The binder covers a patch of strands and loops on a PrcB C-terminal domain-containing protein from Flavobacteriales. A strand near the target's C-terminus runs through the middle, with hydrophobic side chains to one side and a cluster of charged and polar ones to the other. All structures and binding effects here come from computation, not experiment.

Target sequence: MNKKHTFYFGFVLTTIIGLQACGTTNEVLDEKPSEVIVEVMDVAFKNVASGNLQGDGAEGINEGGVVINSQEEWTSLMTKMNSVNEAVKEQSIDFNNTTVLAYFDQIRGSGGYTVEFASVSQTSKSIQVQIKRTASDGNDIEIMTQPYSIVFIEKTDKTVVFINQ

Starting binder, an 80-residue helical miniprotein: QRRRLRAGNRAEIAEYHRQFSQFQRQTADFFDADVLQRLQRFNQALSRGDPDALRRLEEAGREDPRMGEAYRAFQRALAQ

Structure prediction before any mutation:
Amino acid sequence: MNKKHTFYFGFVLTTIIGLQACGTTNEVLDEKPSEVIVEVMDVAFKNVASGNLQGDGAEGINEGGVVINSQEEWTSLMTKMNSVNEAVKEQSIDFNNTTVLAYFDQIRGSGGYTVEFASVSQTSKSIQVQIKRTASDGNDIEIMTQPYSIVFIEKTDKTVVFINQ
Amino acid sequence: QRRRLRAGNRAEIAEYHRQFSQFQRQTADFFDADVLQRLQRFNQALSRGDPDALRRLEEAGREDPRMGEAYRAFQRALAQ
Repeated sequence: MNKKHTFYFGFVLTTIIGLQACGTTNEVLDEKPSEVIVEVMDVAFKNVASGNLQGDGAEGINEGGVVINSQEEWTSLMTKMNSVNEAVKEQSIDFNNTTVLAYFDQIRGSGGYTVEFASVSQTSKSIQVQIKRTASDGNDIEIMTQPYSIVFIEKTDKTVVFINQ
Repeated sequence: QRRRLRAGNRAEIAEYHRQFSQFQRQTADFFDADVLQRLQRFNQALSRGDPDALRRLEEAGREDPRMGEAYRAFQRALAQ
């Protein structure tokens, strides 16, 4: 169930006085800030897989977010993730109704690190994803790992913005 | 001459990261997808504590006017 959050964004557009050759005296109008209402709605998401890749980077997956809107993209990602060790079982996905979002952390020098989707929300133009990364307190295990998380959301053609908390 | 953004220690980098994340959330709809993708990489760098992230953002702004607009918008957000 999506929750609606109304966010008031005040943005003052300052008049730029450029070097114009027109010779017109510019009056700088006093502009009061206008309130721009940006509606932000929660987006339901389903956690599908999370864990740590343990191929020491051999999977060839860069840190960052990935947006998957086709079976070809999904199979390509699953092939990479499973290229060294079996990390995740590939699920059948209806890409007519589903967008897959994945986030991959940097390679870490130990286990115990995690990454997760803290929130997914939308505006009229974008999907905004907040990523939370958590470090382990016990880092005596020297295993090279790459934390990841994968979620499903309702199909979207909006730009997806990943923001690390 | 424009004032440069620099961070000299981990606390300053963490504060820039918080401010940049807020900036991104508030302005995502104002930039095209290419600029947003590049800004996401700078957010990642700041979140890792990278002391050179702000310098690279400024350099990107000198090379690409659209990134320059994003950098100046961030500077204005910090001045408030």

## Variant 1

R25->W/Q26->V/D29->F changes the end of the binder's first helix and the following loop. R25 touches target Q128, Q130 and I163, Q26 lies against target F7 and F9, and D29 hydrogen-bonds to target T123 and S126.

Predicted affinity falls sharply, and the starting design stays. The model finds no reliable placement, possibly in part because phenylalanine cannot make aspartate's hydrogen bonds.

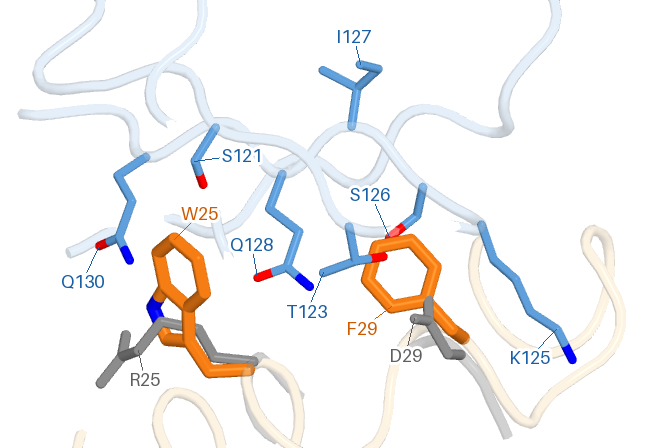
D29->F and R25->W near target T123, S126 and Q128, with old side chains gray, new ones orange and target residues blue. Here and below, any dashes link polar atoms that lie close in one sampled model; the text follows the consensus of the predictions, so the two can differ.

## Variant 2

Q44->L replaces a second-helix residue that only grazes the target around E63, Y103 and N164.

The modelled interaction gets stronger, making this the best design so far. L44 rests against target E63, and binder F30 picks up target V36. Leucine may supply useful packing where glutamine offered little.

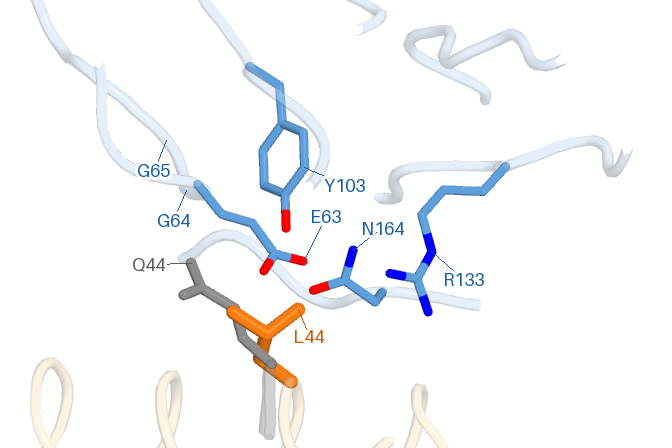
Q44->L beside target E63, G64 and Y103.

## Variant 3

Next comes H17->L/L44->R/G61->A. H17 hydrogen-bonds to the backbone of target N164 and touches Q165, L44 meets target E63, and G61, in the third helix, has no lasting target contact.

The combination is predicted to be beneficial and is carried forward. L17 and R44 keep the packing, and although the histidine's bond is gone, binder N43 gains one to target N164. Arginine may suit the acidic E63, and alanine generally steadies helices, but neither is tested alone.

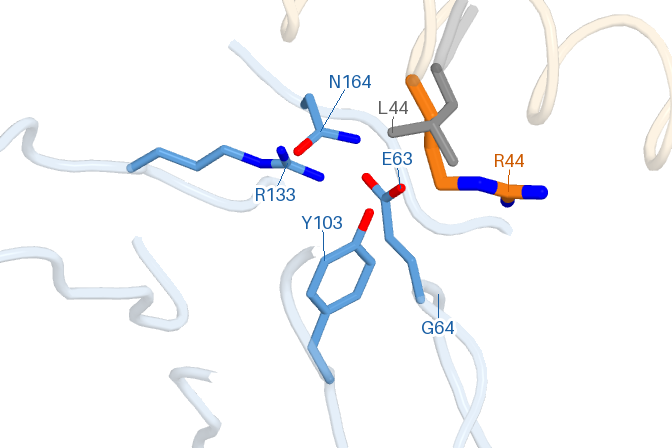
L44->R near target E63, G64 and R133.

## Variant 4

D29->E/Q40->I/S47->N reaches across the interface. D29 bonds to target T123 and S126, Q40 to the backbone of target F162, and S47 touches target N164.

This variant is much less likely to bind, by the model, and is dropped. It docks differently, with I40 against target N97 and the other two making little or no contact. Disturbing several polar anchors together may unseat it.

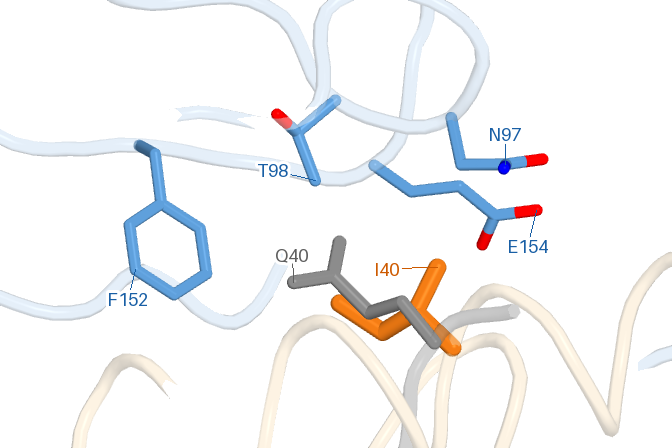
Q40->I, overlaid near target N97, T98 and F152.

## Variant 5

N43->D alters a second-helix residue that packs against target I163 and hydrogen-bonds to both backbone and side chain of N164.

The change is predicted to be strongly deleterious and is not kept. No convincing complex forms. Aspartate has nearly the same shape, so the likely problem is its charge or the loss of asparagine's hydrogen-bond donor.

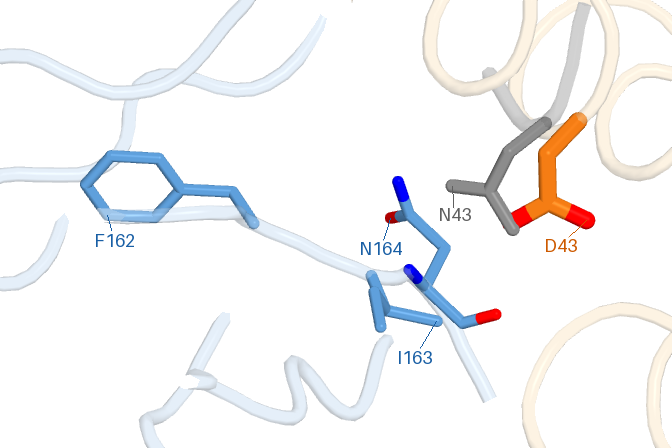
N43->D beside target F162, I163 and N164.

## Variant 6

R48->E/A79->E introduces two acids. R48, at the end of the second helix, forms a salt bridge with target E63, while A79, in the fourth, has no regular partner.

The modelled interaction gets far weaker, so both are discarded. The binder has no dependable position, plausibly because E48 would face another negative charge.

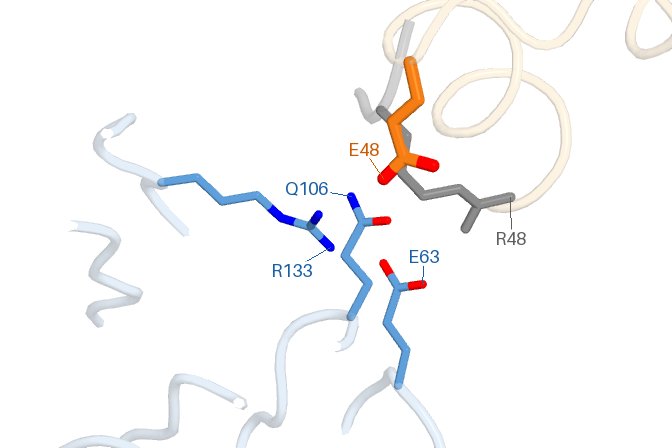
R48->E near target E63, Q106 and R133.

## Variant 7

S21->T/R25->L/Q40->S involves both main helices. S21 bonds to the target's N164 backbone, R25 to target Q128 and Q130, and Q40 to the target's F162 backbone while touching V161.

Predicted affinity rises, and this becomes the best design so far. T21 and L25 both pack on target I163, S40 keeps the F162 bond, and binder D29 trades target S126 for S124 and the K125 backbone. Nonpolar cover for I163 may help, though the three changes share the credit.

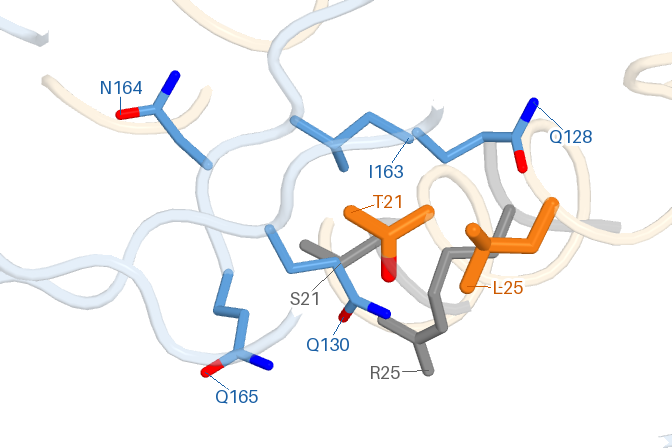
R25->L and S21->T around target Q128, Q130 and I163.

## Variant 8

In F23->L/S47->L, the first-helix F23 only brushes target F9, while S47 hydrogen-bonds to target R133 and touches N164.

Binding becomes much less likely, by the model, and the pair is set aside. The binder relocates, putting L23 on target I37 and L47 loosely by L13. Losing the serine hydroxyl next to R133 could contribute.

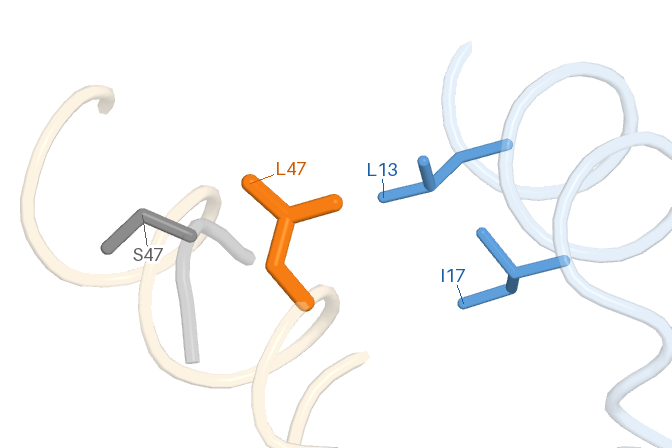
S47->L, overlaid near target L13 and I17.

## Variant 9

A77->S changes a fourth-helix residue with no consistent target contact.

It is predicted to be neutral, so alanine stays. Serine also finds no partner, which probably explains the indifference, although binder F23 now packs on target F9.

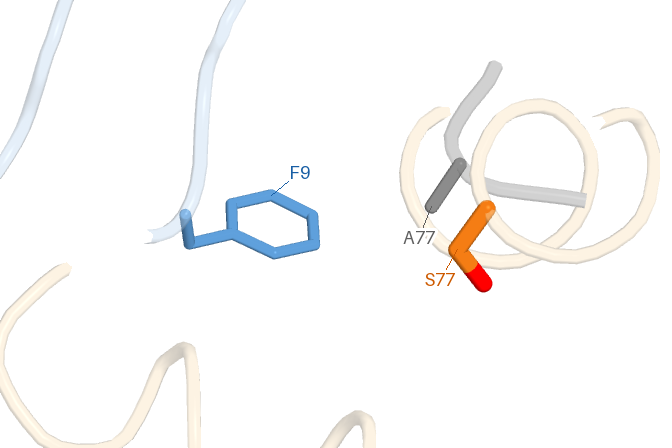
A77->S, shown with target F9.

## Variant 10

R44->L/R48->E replaces neighboring arginines. R44 lies against target E63 and G64, and R48 pairs with E63's charge.

Predicted affinity drops steeply, and both arginines remain. L44 meets target R133, and E48 bonds to target Q106 and forms a salt bridge with R108, but binder T21, D29 and A33 lose contacts. The new charge pair seems to come at the expense of the wider fit.

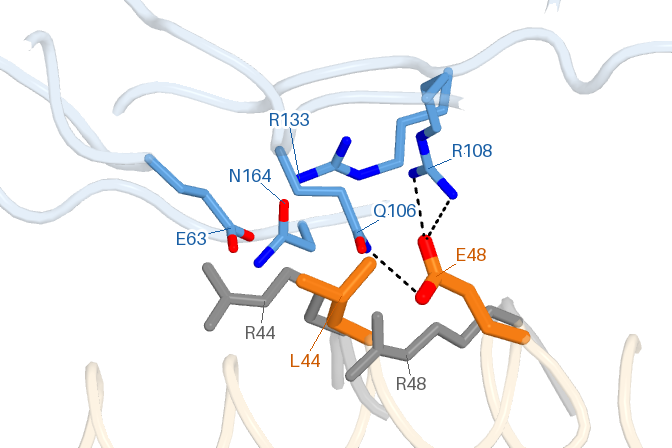
R44->L and R48->E, overlaid among target E63, R108 and R133.

## Variant 11

R48->Y/R76->M also replaces two arginines. R48 has its salt bridge to target E63, and R76, in the fourth helix, hydrogen-bonds to target T14.

This variant is more likely to bind, by the model, and takes over as the best design so far. Y48 packs against target E63, Q106 and R133 and hydrogen-bonds to Y103, D105 and the Q106 backbone. M76 makes no lasting contact, so the probable contributor is tyrosine, whose neutral ring and hydroxyl suit a site of mixed charge.

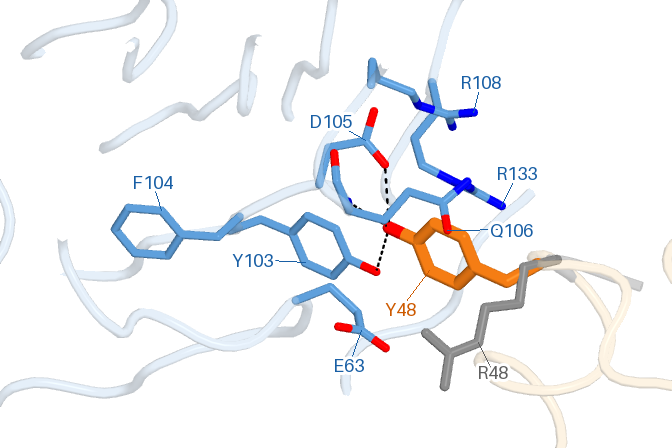
R48->Y among target E63, Y103, D105, Q106 and R133.

## Variant 12

F30->G/N43->L/M76->F comes next. In the binder's loop, F30 sits against target F9, V36 and V38. N43 bonds to the target's N164 backbone, and M76 has no steady partner.

The set is predicted to be highly deleterious and is left behind. The model cannot place it with confidence. Removing the ring or the amide could each be responsible.

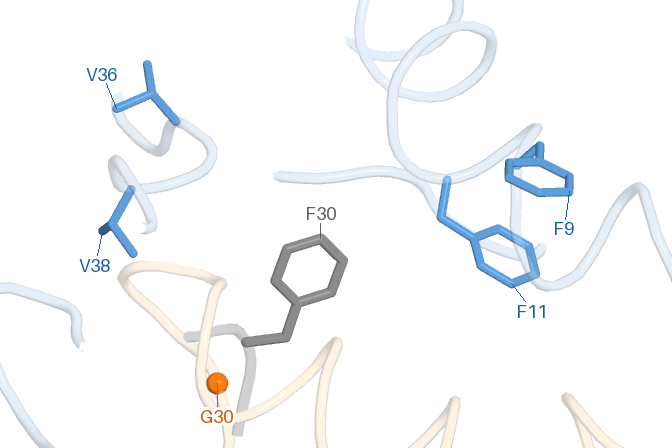
F30->G beside target F9, V36 and V38.

## Variant 13

S40->F swaps the serine bonded to the target's F162 backbone for an aromatic residue.

Predicted affinity falls a long way, and serine stays. No credible docking emerges. Both serine and glutamine can make this bond, whereas phenylalanine's side chain cannot and may also crowd the strand.

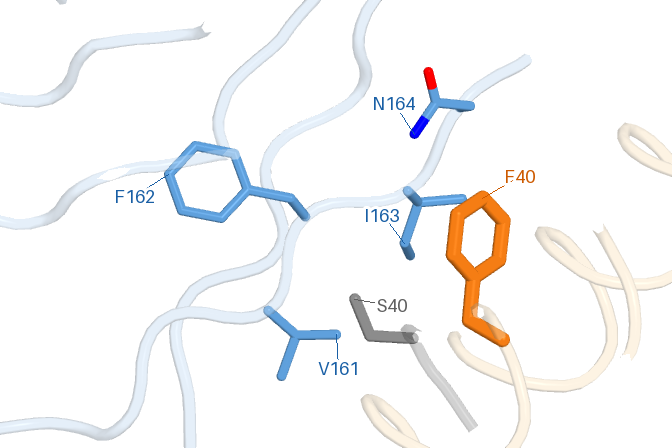
S40->F beside target V161, F162 and I163.

## Variant 14

In D29->S/A33->N/Q80->G, D29 bonds to target T123, S124 and K125, A33 at the start of the second helix touches target T159, and the terminal Q80 has no regular contact.

The modelled interaction weakens greatly, and none is adopted. The binder's position is uncertain. Serine may be too short to sustain aspartate's network, though the other changes could matter too.

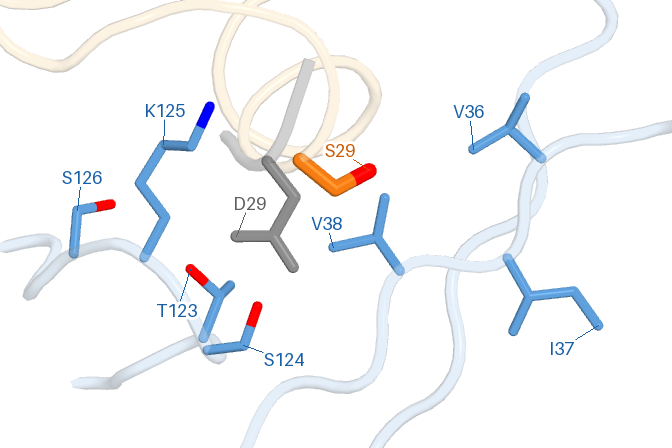
D29->S near target T123, S124 and K125.

## Variant 15

R44->K/Y48->E alters R44, which touches target G64, and Y48, which bonds to target Y103, D105 and Q106.

By the model, the result is far less likely to bind, so it is dropped. The binder shifts, forming salt bridges from K44 to target E63 and from E48 to target R108 and R133. However, K44 also nears those arginines, E48 nears target D105, and binder L17, T21 and A33 lose their packing. Repulsion and poorer fit probably outweigh the new pairs.

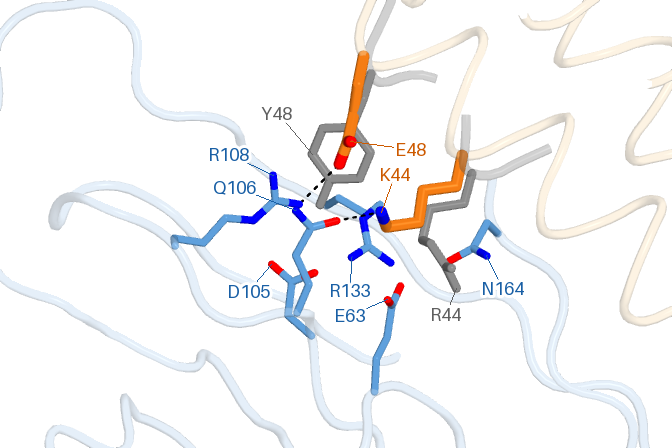
Y48->E and R44->K, overlaid among target E63, D105, R108 and R133.

## Variant 16

A7->R/S40->Q/Y48->R changes a first-helix alanine without steady target contact, the serine bonded to target F162, and the tyrosine in the target's charged cluster.

Predicted affinity declines markedly, and the changes are not kept. Q40 retains the F162 bond and R48 regains target E63, but the binder shifts and D29 loses its bond to target S124. Giving up tyrosine's network is a likely cost, though it is not isolated.

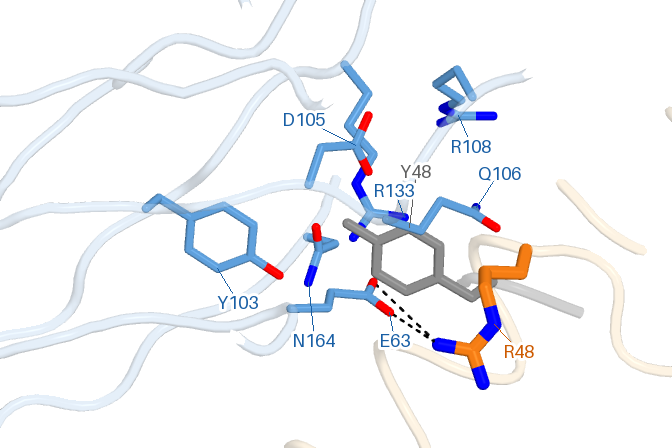
Y48->R near target E63, Y103, D105 and Q106.

## What the predictions favor

Variant 11 is the overall best, with a confidently modelled interface and predicted binding far stronger than at the start. It carries H17->L/S21->T/R25->L/Q40->S/Q44->R/R48->Y/G61->A/R76->M.

Final binder: QRRRLRAGNRAEIAEYLRQFTQFQLQTADFFDADVLQRLSRFNRALSYGDPDALRRLEEAAREDPRMGEAYRAFQMALAQ

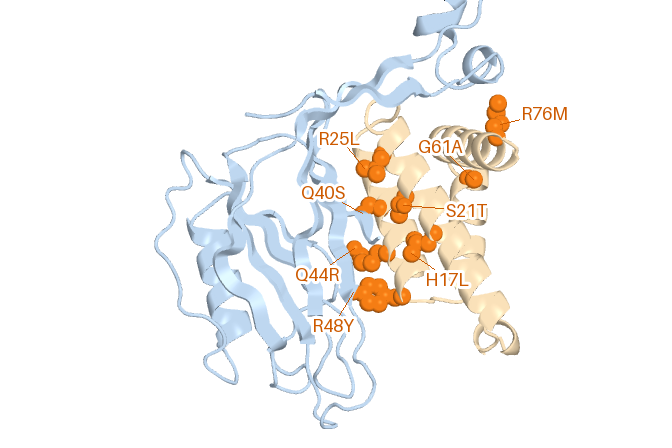
The final complex, with the target pale blue, the binder pale orange and changed side chains as orange spheres.

Along the target's F162 to N164 strand, the predictions favor hydrogen-bonding side chains: serine at binder position 40 and asparagine at 43. Single changes argue against an aromatic ring at the first and an acid at the second.

The other preferences rest mostly on combined changes. Binder T21 and L25 cover target I163, F30 packs into target F9, V36 and V38, D29 holds target T123 to K125, and S47 bonds to target R133. At binder 44, leucine and arginine each appear in designs with improved predicted binding.

For the target's cluster of E63, D105, R108 and R133, the predictions favor tyrosine at binder 48, which packs and hydrogen-bonds without adding charge. They argue against glutamate there, even when it forms salt bridges.